# Fitting a nanobody to a LytTR regulator

The surface this nanobody covers is a stretch of beta strand and a neighbouring helix on a LytTR family transcriptional regulator from Fructilactobacillus. It offers exposed backbone for hydrogen bonding, along with a mix of hydrophobic and charged side chains. All structures and binding outcomes here are computational predictions, and none has been measured.

Target sequence: MMKVEFDLQPQFVQPFATLHAEQKDEELQKLATEVEQWGRPRVITGYQHQQSFALPVAEIIRIYTENKAVYAETATGKYRMQQRIYQLRQTLPRHQFIQISSAEIVNVATLDRLALSRTGQYEVRLKTGQVSYASQRFVQKMKKELD

Starting nanobody: QVQLVESGGGLVQAGGSLRLSCAVSGRTVSNLDLGWFRQAPGKEREFVATIGFLGDKTLYADSVKGRFTISRDTAKNMVFLQMNSLKIEDTALYYCAVSRVGRFFGGPRESDYDYWGQGTQVTVSS

Co-folded model of the target and the binder:
Amino acid sequence: MMKVEFDLQPQFVQPFATLHAEQKDEELQKLATEVEQWGRPRVITGYQHQQSFALPVAEIIRIYTENKAVYAETATGKYRMQQRIYQLRQTLPRHQFIQISSAEIVNVATLDRLALSRTGQYEVRLKTGQVSYASQRFVQKMKKELD
Amino acid sequence: QVQLVESGGGLVQAGGSLRLSCAVSGRTVSNLDLGWFRQAPGKEREFVATIGFLGDKTLYADSVKGRFTISRDTAKNMVFLQMNSLKIEDTALYYCAVSRVGRFFGGPRESDYDYWGQGTQVTVSS
């Protein structure tokens, strides 16, 4: 069981959490995601065939731009989003979703492998079978965020 | 073509220390997942330690945790395994392995490692 302590100071106007552990593993990453979800939307609206659907944020695999439209992908399909990538980036939990290019955000829980191709492209391989591409600039940011 | 050459093995008394080295050519170690594996006589090859290129995360087999340390030196393009408090059970042929595929989370899968060295023998005596 994890020990919880309070550090109450007047200068901490915006609350934050720090997780202390020997190393970061998958279970600790899940805990960080749960903490970050506090007060954030757990559902976002997506569209198929002009019908709206409530998409659980945890079930979203990736969000990407295609032909100037933004889509969210889940196991059940592809949904049109009304928001832009930058708006979704601001709304979604930062420990649950990571940006891999200017046009794509991926659910951290679906990340499996990063592969460097012979041509120098970074392939982001997902546990669900999809392959997305990251630019070198975003790979550096991913390294920092995944510490 | 990536090539791996291990060195630093040898005979050592129980409780002693050794440092294994792996020289990597053909690719820089900063962009590779790196691992050490070992195979004792009559046993299957087993995982020992890995260091990932994403965040320099390390993972160790339970049998060596606290005694072994994996590290890399990008300037020399080398990978190291510092082995302390050696036990007779650590006697094995130690292999360096690398992969162009880095794992974000979870333990290593031997099948992910594309390139292997020839191995360096470590023998621990009483």

At the start, the nanobody's CDR3 loop runs along target residues D112 to L116, while CDR2 reaches toward target K143 and L146 in the helix. Every swap is in the nanobody, and each chain is numbered sequentially, not by an antibody scheme.

## 1. D56G/G102D

D56 in CDR2 has no lasting target contact, while G102 in CDR3 forms a backbone hydrogen bond with target L114.

Predicted affinity rises sharply, and both swaps are kept. D102 preserves that bond and adds a salt bridge to target K143, which also gains a hydrogen bond from the nanobody's F53 backbone. G56 stays out of contact, so the charge pair is the likelier explanation, though neither swap is tested alone.

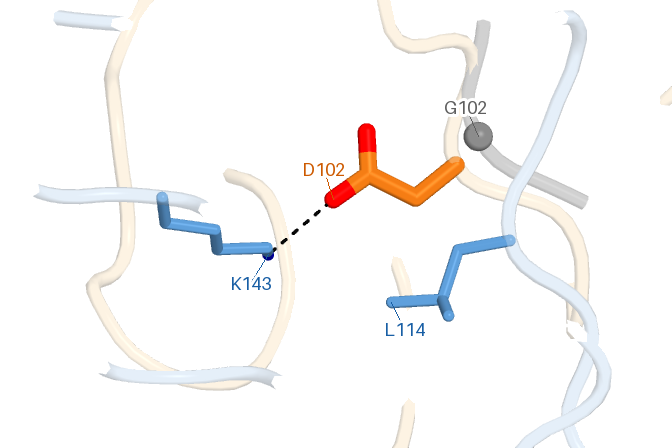
G102D beside target L114 and K143, with the old residue gray, the new one orange and the target's residues blue. Only one of the repeated predictions is pictured each time, with dashes for its possible hydrogen bonds; some don't hold up in repeat predictions, and the text doesn't count them.

## 2. R27F/L54V

R27 in CDR1 grazes target L116. L54 in CDR2 rests against target Y122, Q136 and V139, and its backbone bonds to K143.

The mutant scores below the best design so far. F27 makes no stable contact, and V54 lies against target V139, Q140 and K143. Valine may be too short to reach Y122.

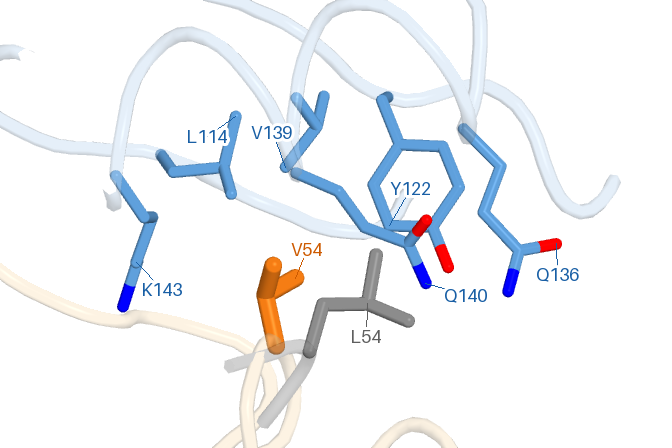
L54V among target Y122, Q136, V139, Q140 and K143.

## 3. R27L/F53L

R27 sits at the fringe, by target L116. F53 in CDR2 touches target L114 and Y122, with a backbone bond to K143.

Predicted affinity is about unchanged, and the swaps are not kept. L27 is out of contact, while L53 retains the packing without the bond, suggesting that an aromatic ring is optional here.

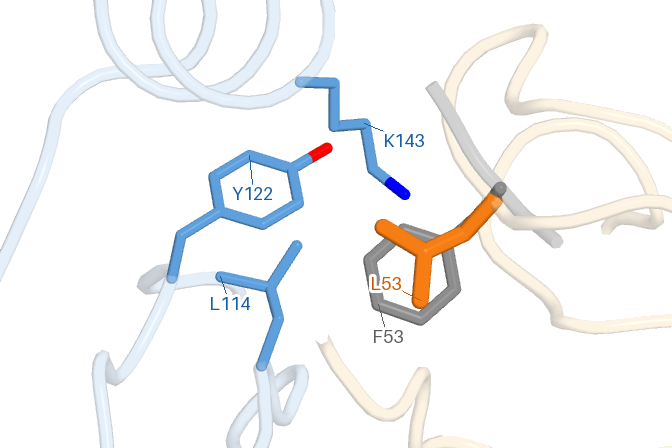
F53L with target L114, Y122 and K143.

## 4. N31T/G55P

N31 in CDR1 leans on target L116, and G55 in CDR2 has no regular partner.

Predicted affinity falls. T31 still touches L116 and the P55 backbone bonds to target K143, but the nanobody's F53 and L54 both lose target Y122. Proline's rigid backbone may reshape the loop.

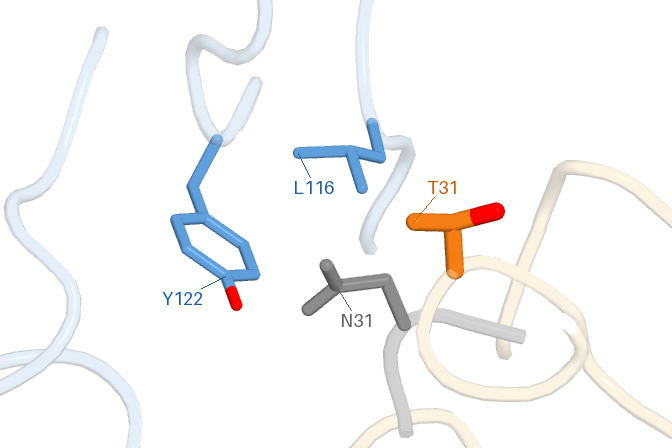
N31T near target L116 and Y122.

## 5. G55F/F104Q

G55 stays clear of the target. F104 in CDR3 nestles among target residues including L111, L114, V124, M142 and L146, and pairs backbones with target D112.

This mutant scores far below the best design so far, and no reliable pose emerges. Putting polar glutamine in a hydrophobic hollow is a plausible cause, although bulk at 55 could contribute.

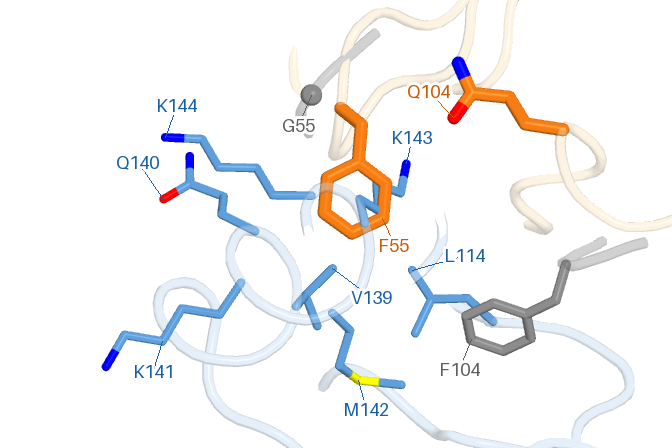
F104Q and G55F laid onto the earlier pose, with target L114 and V139 through K144.

## 6. G52L/D102L

G52 in CDR2 has no persistent contact, whereas D102 holds the target's L114 backbone and K143 charge.

Predicted affinity falls steeply, leaving the pose uncertain. Leucine cannot form the salt bridge, and a side chain at 52 may crowd CDR2.

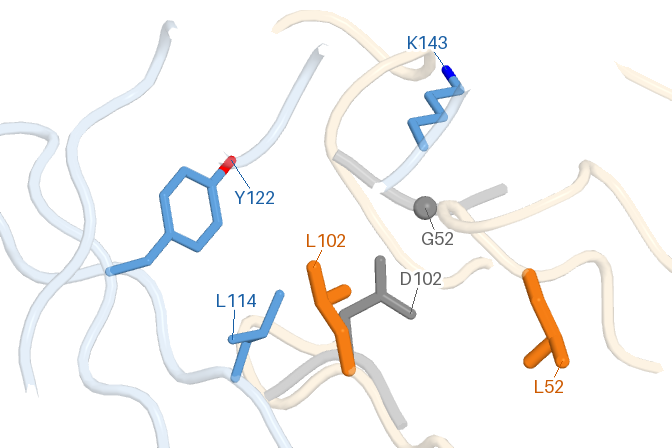
D102L and G52L with target L114, Y122 and K143.

## 7. G52N/F105Y

G52 lacks a target partner, and F105 in CDR3 rests on target V108.

The pair scores well below the best design so far. N52 gains no contact, Y105 lies against target K127, and the nanobody's L54 loses target Y122, Q136 and V139. Either a disturbed CDR2 or the added hydroxyl could be responsible.

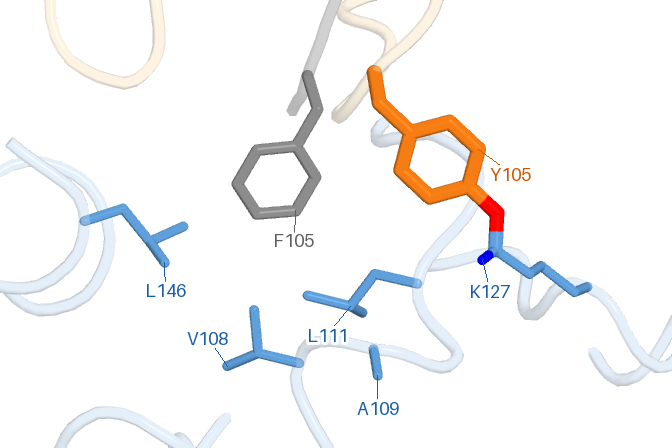
F105Y with target V108, L111, K127 and L146.

## 8. N31S/F105L

N31 touches target L116, and F105 touches target V108.

There is a large fall in predicted affinity, with no dependable pose to explain it. Leucine may be a poor substitute for the broad ring at 105, but its effect cannot be separated from that of N31S.

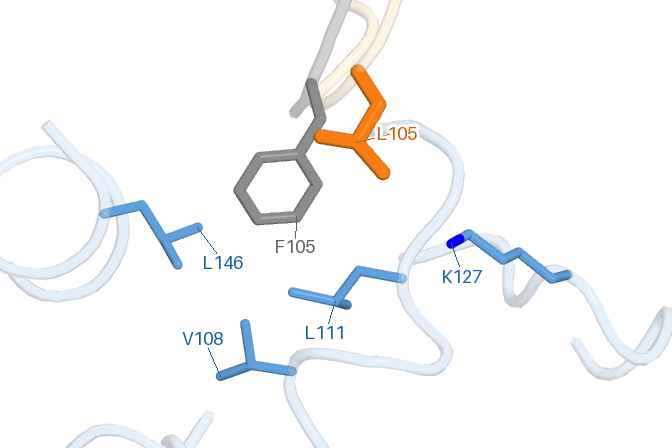
F105L with target V108, L111, K127 and L146.

## 9. R27W/K57F

R27 brushes target L116, while K57 in CDR2 forms a salt bridge with target D147.

The mutant scores far below the best design so far. W27 finds no steady partner, and F57 lies against target L146 and D147. Trading a complementary charge for a nonpolar ring beside aspartate is probably costly.

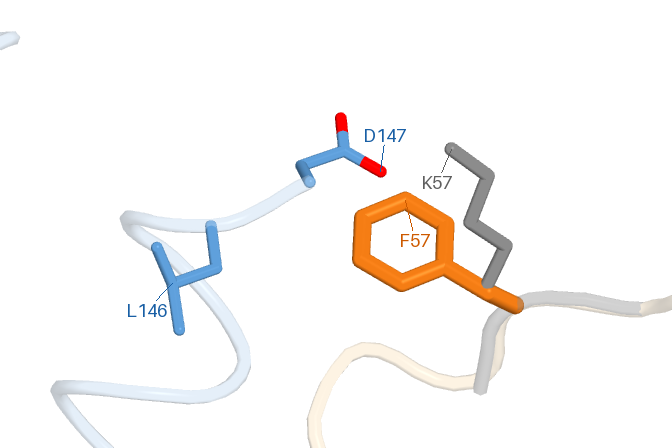
K57F by target L146 and D147, with the old binder laid onto the new pose.

## 10. R100K/F105Y

R100 in CDR3 pairs backbones with target L116 and lies near the similarly charged target R118. F105 sits on target V108.

Predicted affinity falls sharply, and the nanobody cannot be placed reliably. Both swaps look conservative, but F105Y has now appeared in two large losses, which casts suspicion on its hydroxyl.

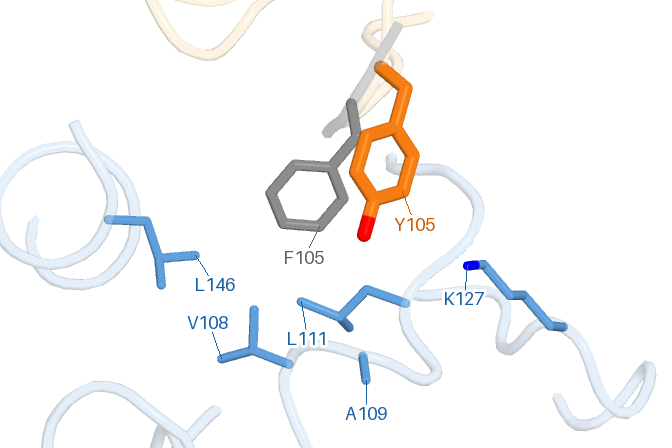
F105Y near target V108, A109, L111, K127 and L146.

## 11. N31Y/F104Y

N31 contacts target L116, and F104 fills the hollow around target L111, L114, M142 and L146.

This mutant scores far above the best design so far and replaces it. The pose shifts: Y31 has no stable contact, and Y104 touches only target R113. The nanobody's F105 takes over the packing against target L111 and L114 and the backbone bond to target D112. Its R103 now pairs backbones with target L114 and forms a salt bridge with D147, while its F53 loses its earlier contacts.

Perhaps tyrosine's hydroxyl disfavors the hollow and nudges CDR3 into a better alignment, though N31Y may share the credit.

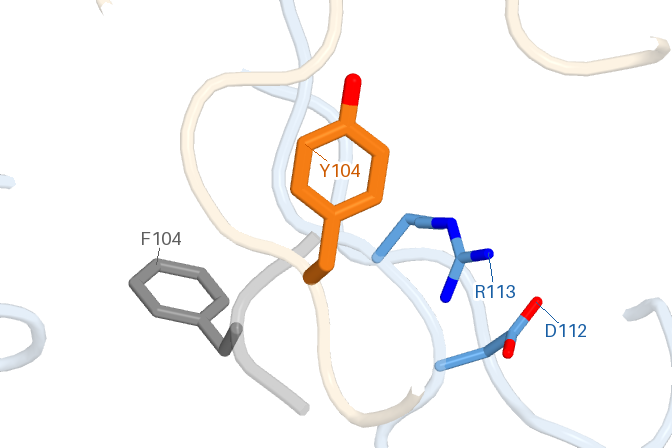
F104Y by target D112 and R113, with the old binder laid onto the new pose.

## 12. F105T/G107Y

F105 now lies against target L111, D112 and L114. Further along CDR3, the G107 backbone bonds to target R113.

Predicted affinity falls a long way, and the pose moves again. T105 bonds to target D112 and touches K127, Y107 is out of contact, and the nanobody's R103 loses its backbone pairing. Threonine is probably too small and polar to replace the ring, and losing glycine may strain the loop.

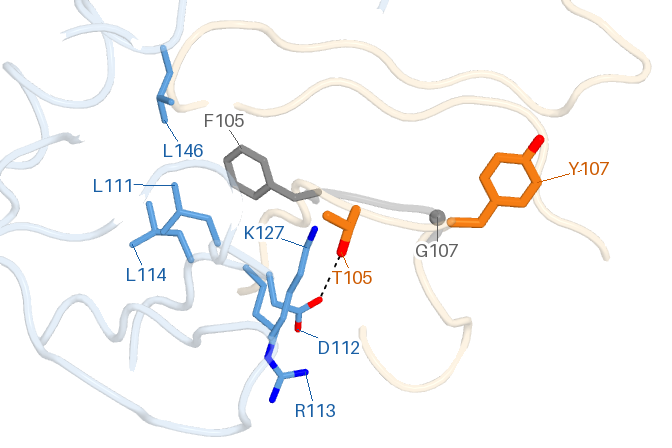
F105T and G107Y with target L111 through L114, K127 and L146.

## 13. D102E/R103L

Both CDR3 residues bond to the target's L114 backbone. D102 also engages target Y122 and K143, while R103 pairs with target D147.

The result scores below the best design so far. E102 keeps the hydrogen bonds and salt bridge, and L103 still holds L114 but cannot pair with D147. That missing charge pair is a likely cause, though the longer glutamate may also matter.

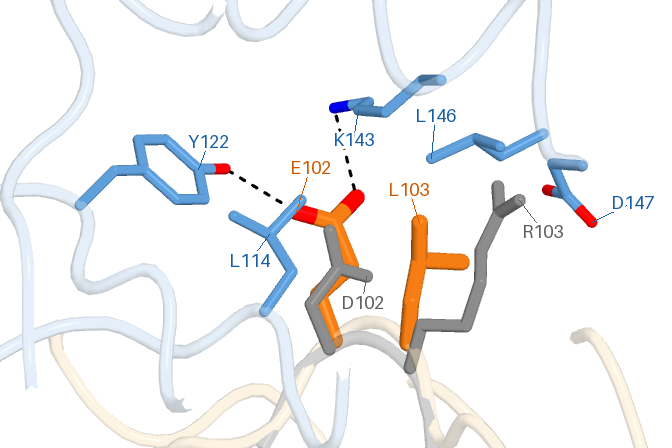
D102E and R103L with target L114, Y122, K143 and D147.

## 14. R100P/Y104F

R100 hydrogen-bonds to the target's L116 backbone and lies along L116 and R118. Y104 rests on target R113.

Predicted affinity falls heavily as the pose shifts. P100 retains only a backbone bond, F104 returns to the hollow, and R103 loses its pairing with target L114. This fits the idea that residue 104 sets the loop's alignment, although proline could do its own damage.

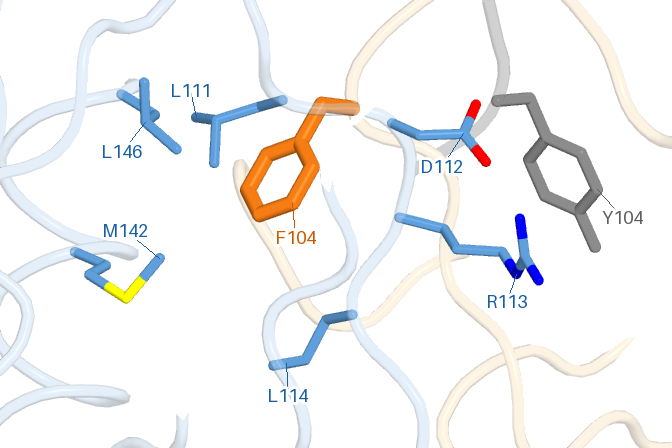
Y104F with target L111 through L114, M142 and L146, the old binder laid onto the new pose.

## 15. Y104A/R109M

Y104 contacts target R113. R109 in CDR3 sits near that same arginine and forms a salt bridge with target D112.

The mutant scores far below the best design so far and yields no trustworthy pose. Removing both a ring and a charge may leave this end of the strand poorly held.

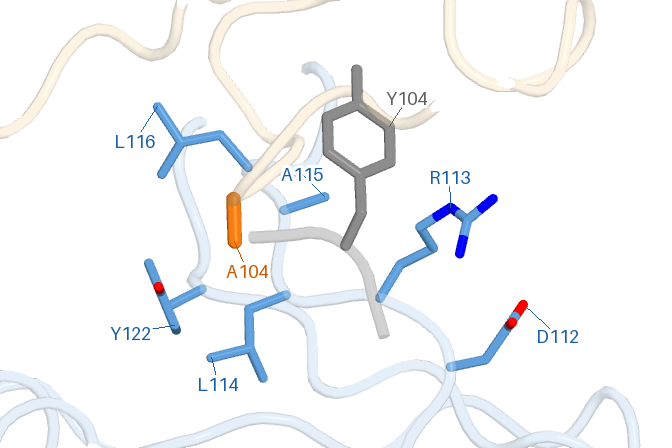
Y104A laid onto the earlier pose, with target D112 through L116 and Y122.

## 16. R100G/F105L

R100 covers target L116 and R118, while F105 covers target L111, D112 and L114.

Predicted affinity falls by a wide margin, and the pose is unresolved. The smaller residues plausibly give up packing at both ends of the paired strand.

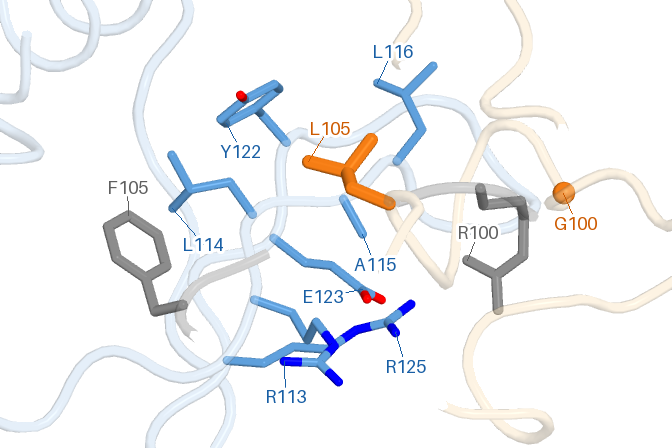
F105L and R100G laid onto the earlier pose, with target R113 through L116, Y122 and R125.

## 17. L32V/D114I

L32 in CDR1 rests against target L116, and the nanobody's D114 in CDR3 just reaches target R118.

Predicted affinity rises, and both swaps are kept. V32 only skims L116, and I114 has no lasting contact. Elsewhere, the nanobody's R103 gains packing against target K143, and its F105 backbone bonds to target R113. The swapped residues' own contacts do not explain the gain, so the effect may be indirect.

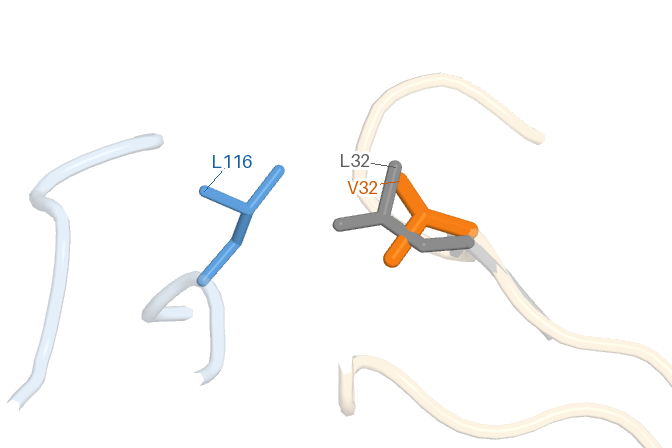
L32V beside target L116.

## What this target wants

The best design overall is mutant 17, which carries N31Y/L32V/D56G/G102D/F104Y/D114I and scores far above the start, with a confidently predicted interface.

Final nanobody: QVQLVESGGGLVQAGGSLRLSCAVSGRTVSYVDLGWFRQAPGKEREFVATIGFLGGKTLYADSVKGRFTISRDTAKNMVFLQMNSLKIEDTALYYCAVSRVDRYFGGPRESDYIYWGQGTQVTVSS

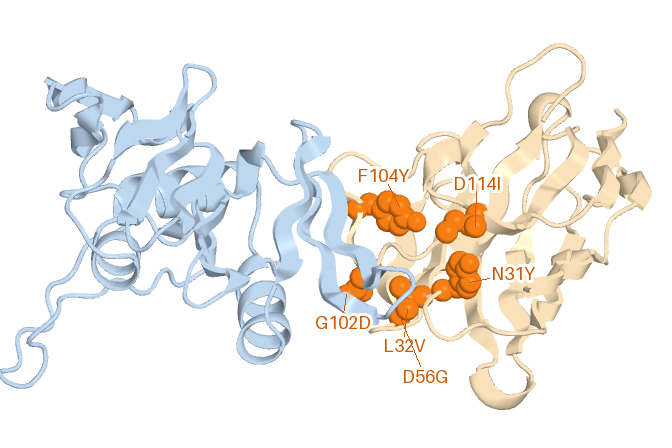
The whole final complex, with the target pale blue, the nanobody pale orange and side chains that differ from the start as orange spheres.

The predictions favor a CDR3 that pairs with the target's strand, using the backbones of residues 100, 102, 103 and 105 to hold target L116, L114 and D112. Complementary charges surround this pairing: nanobody D102 meets target K143, R103 meets target D147, R109 meets target D112, and the nanobody's own D112 meets target R113.

For packing, they favor a long arginine at 100, tyrosine at 104 against target R113, and phenylalanine at 105 against target L111 and L114. Because the swaps come in pairs, individual preferences remain inferences. Still, the predictions argue against replacing F105, R100 or G52, putting a small or nonaromatic residue at 104, or exchanging a salt-bridging side chain for a hydrophobic one.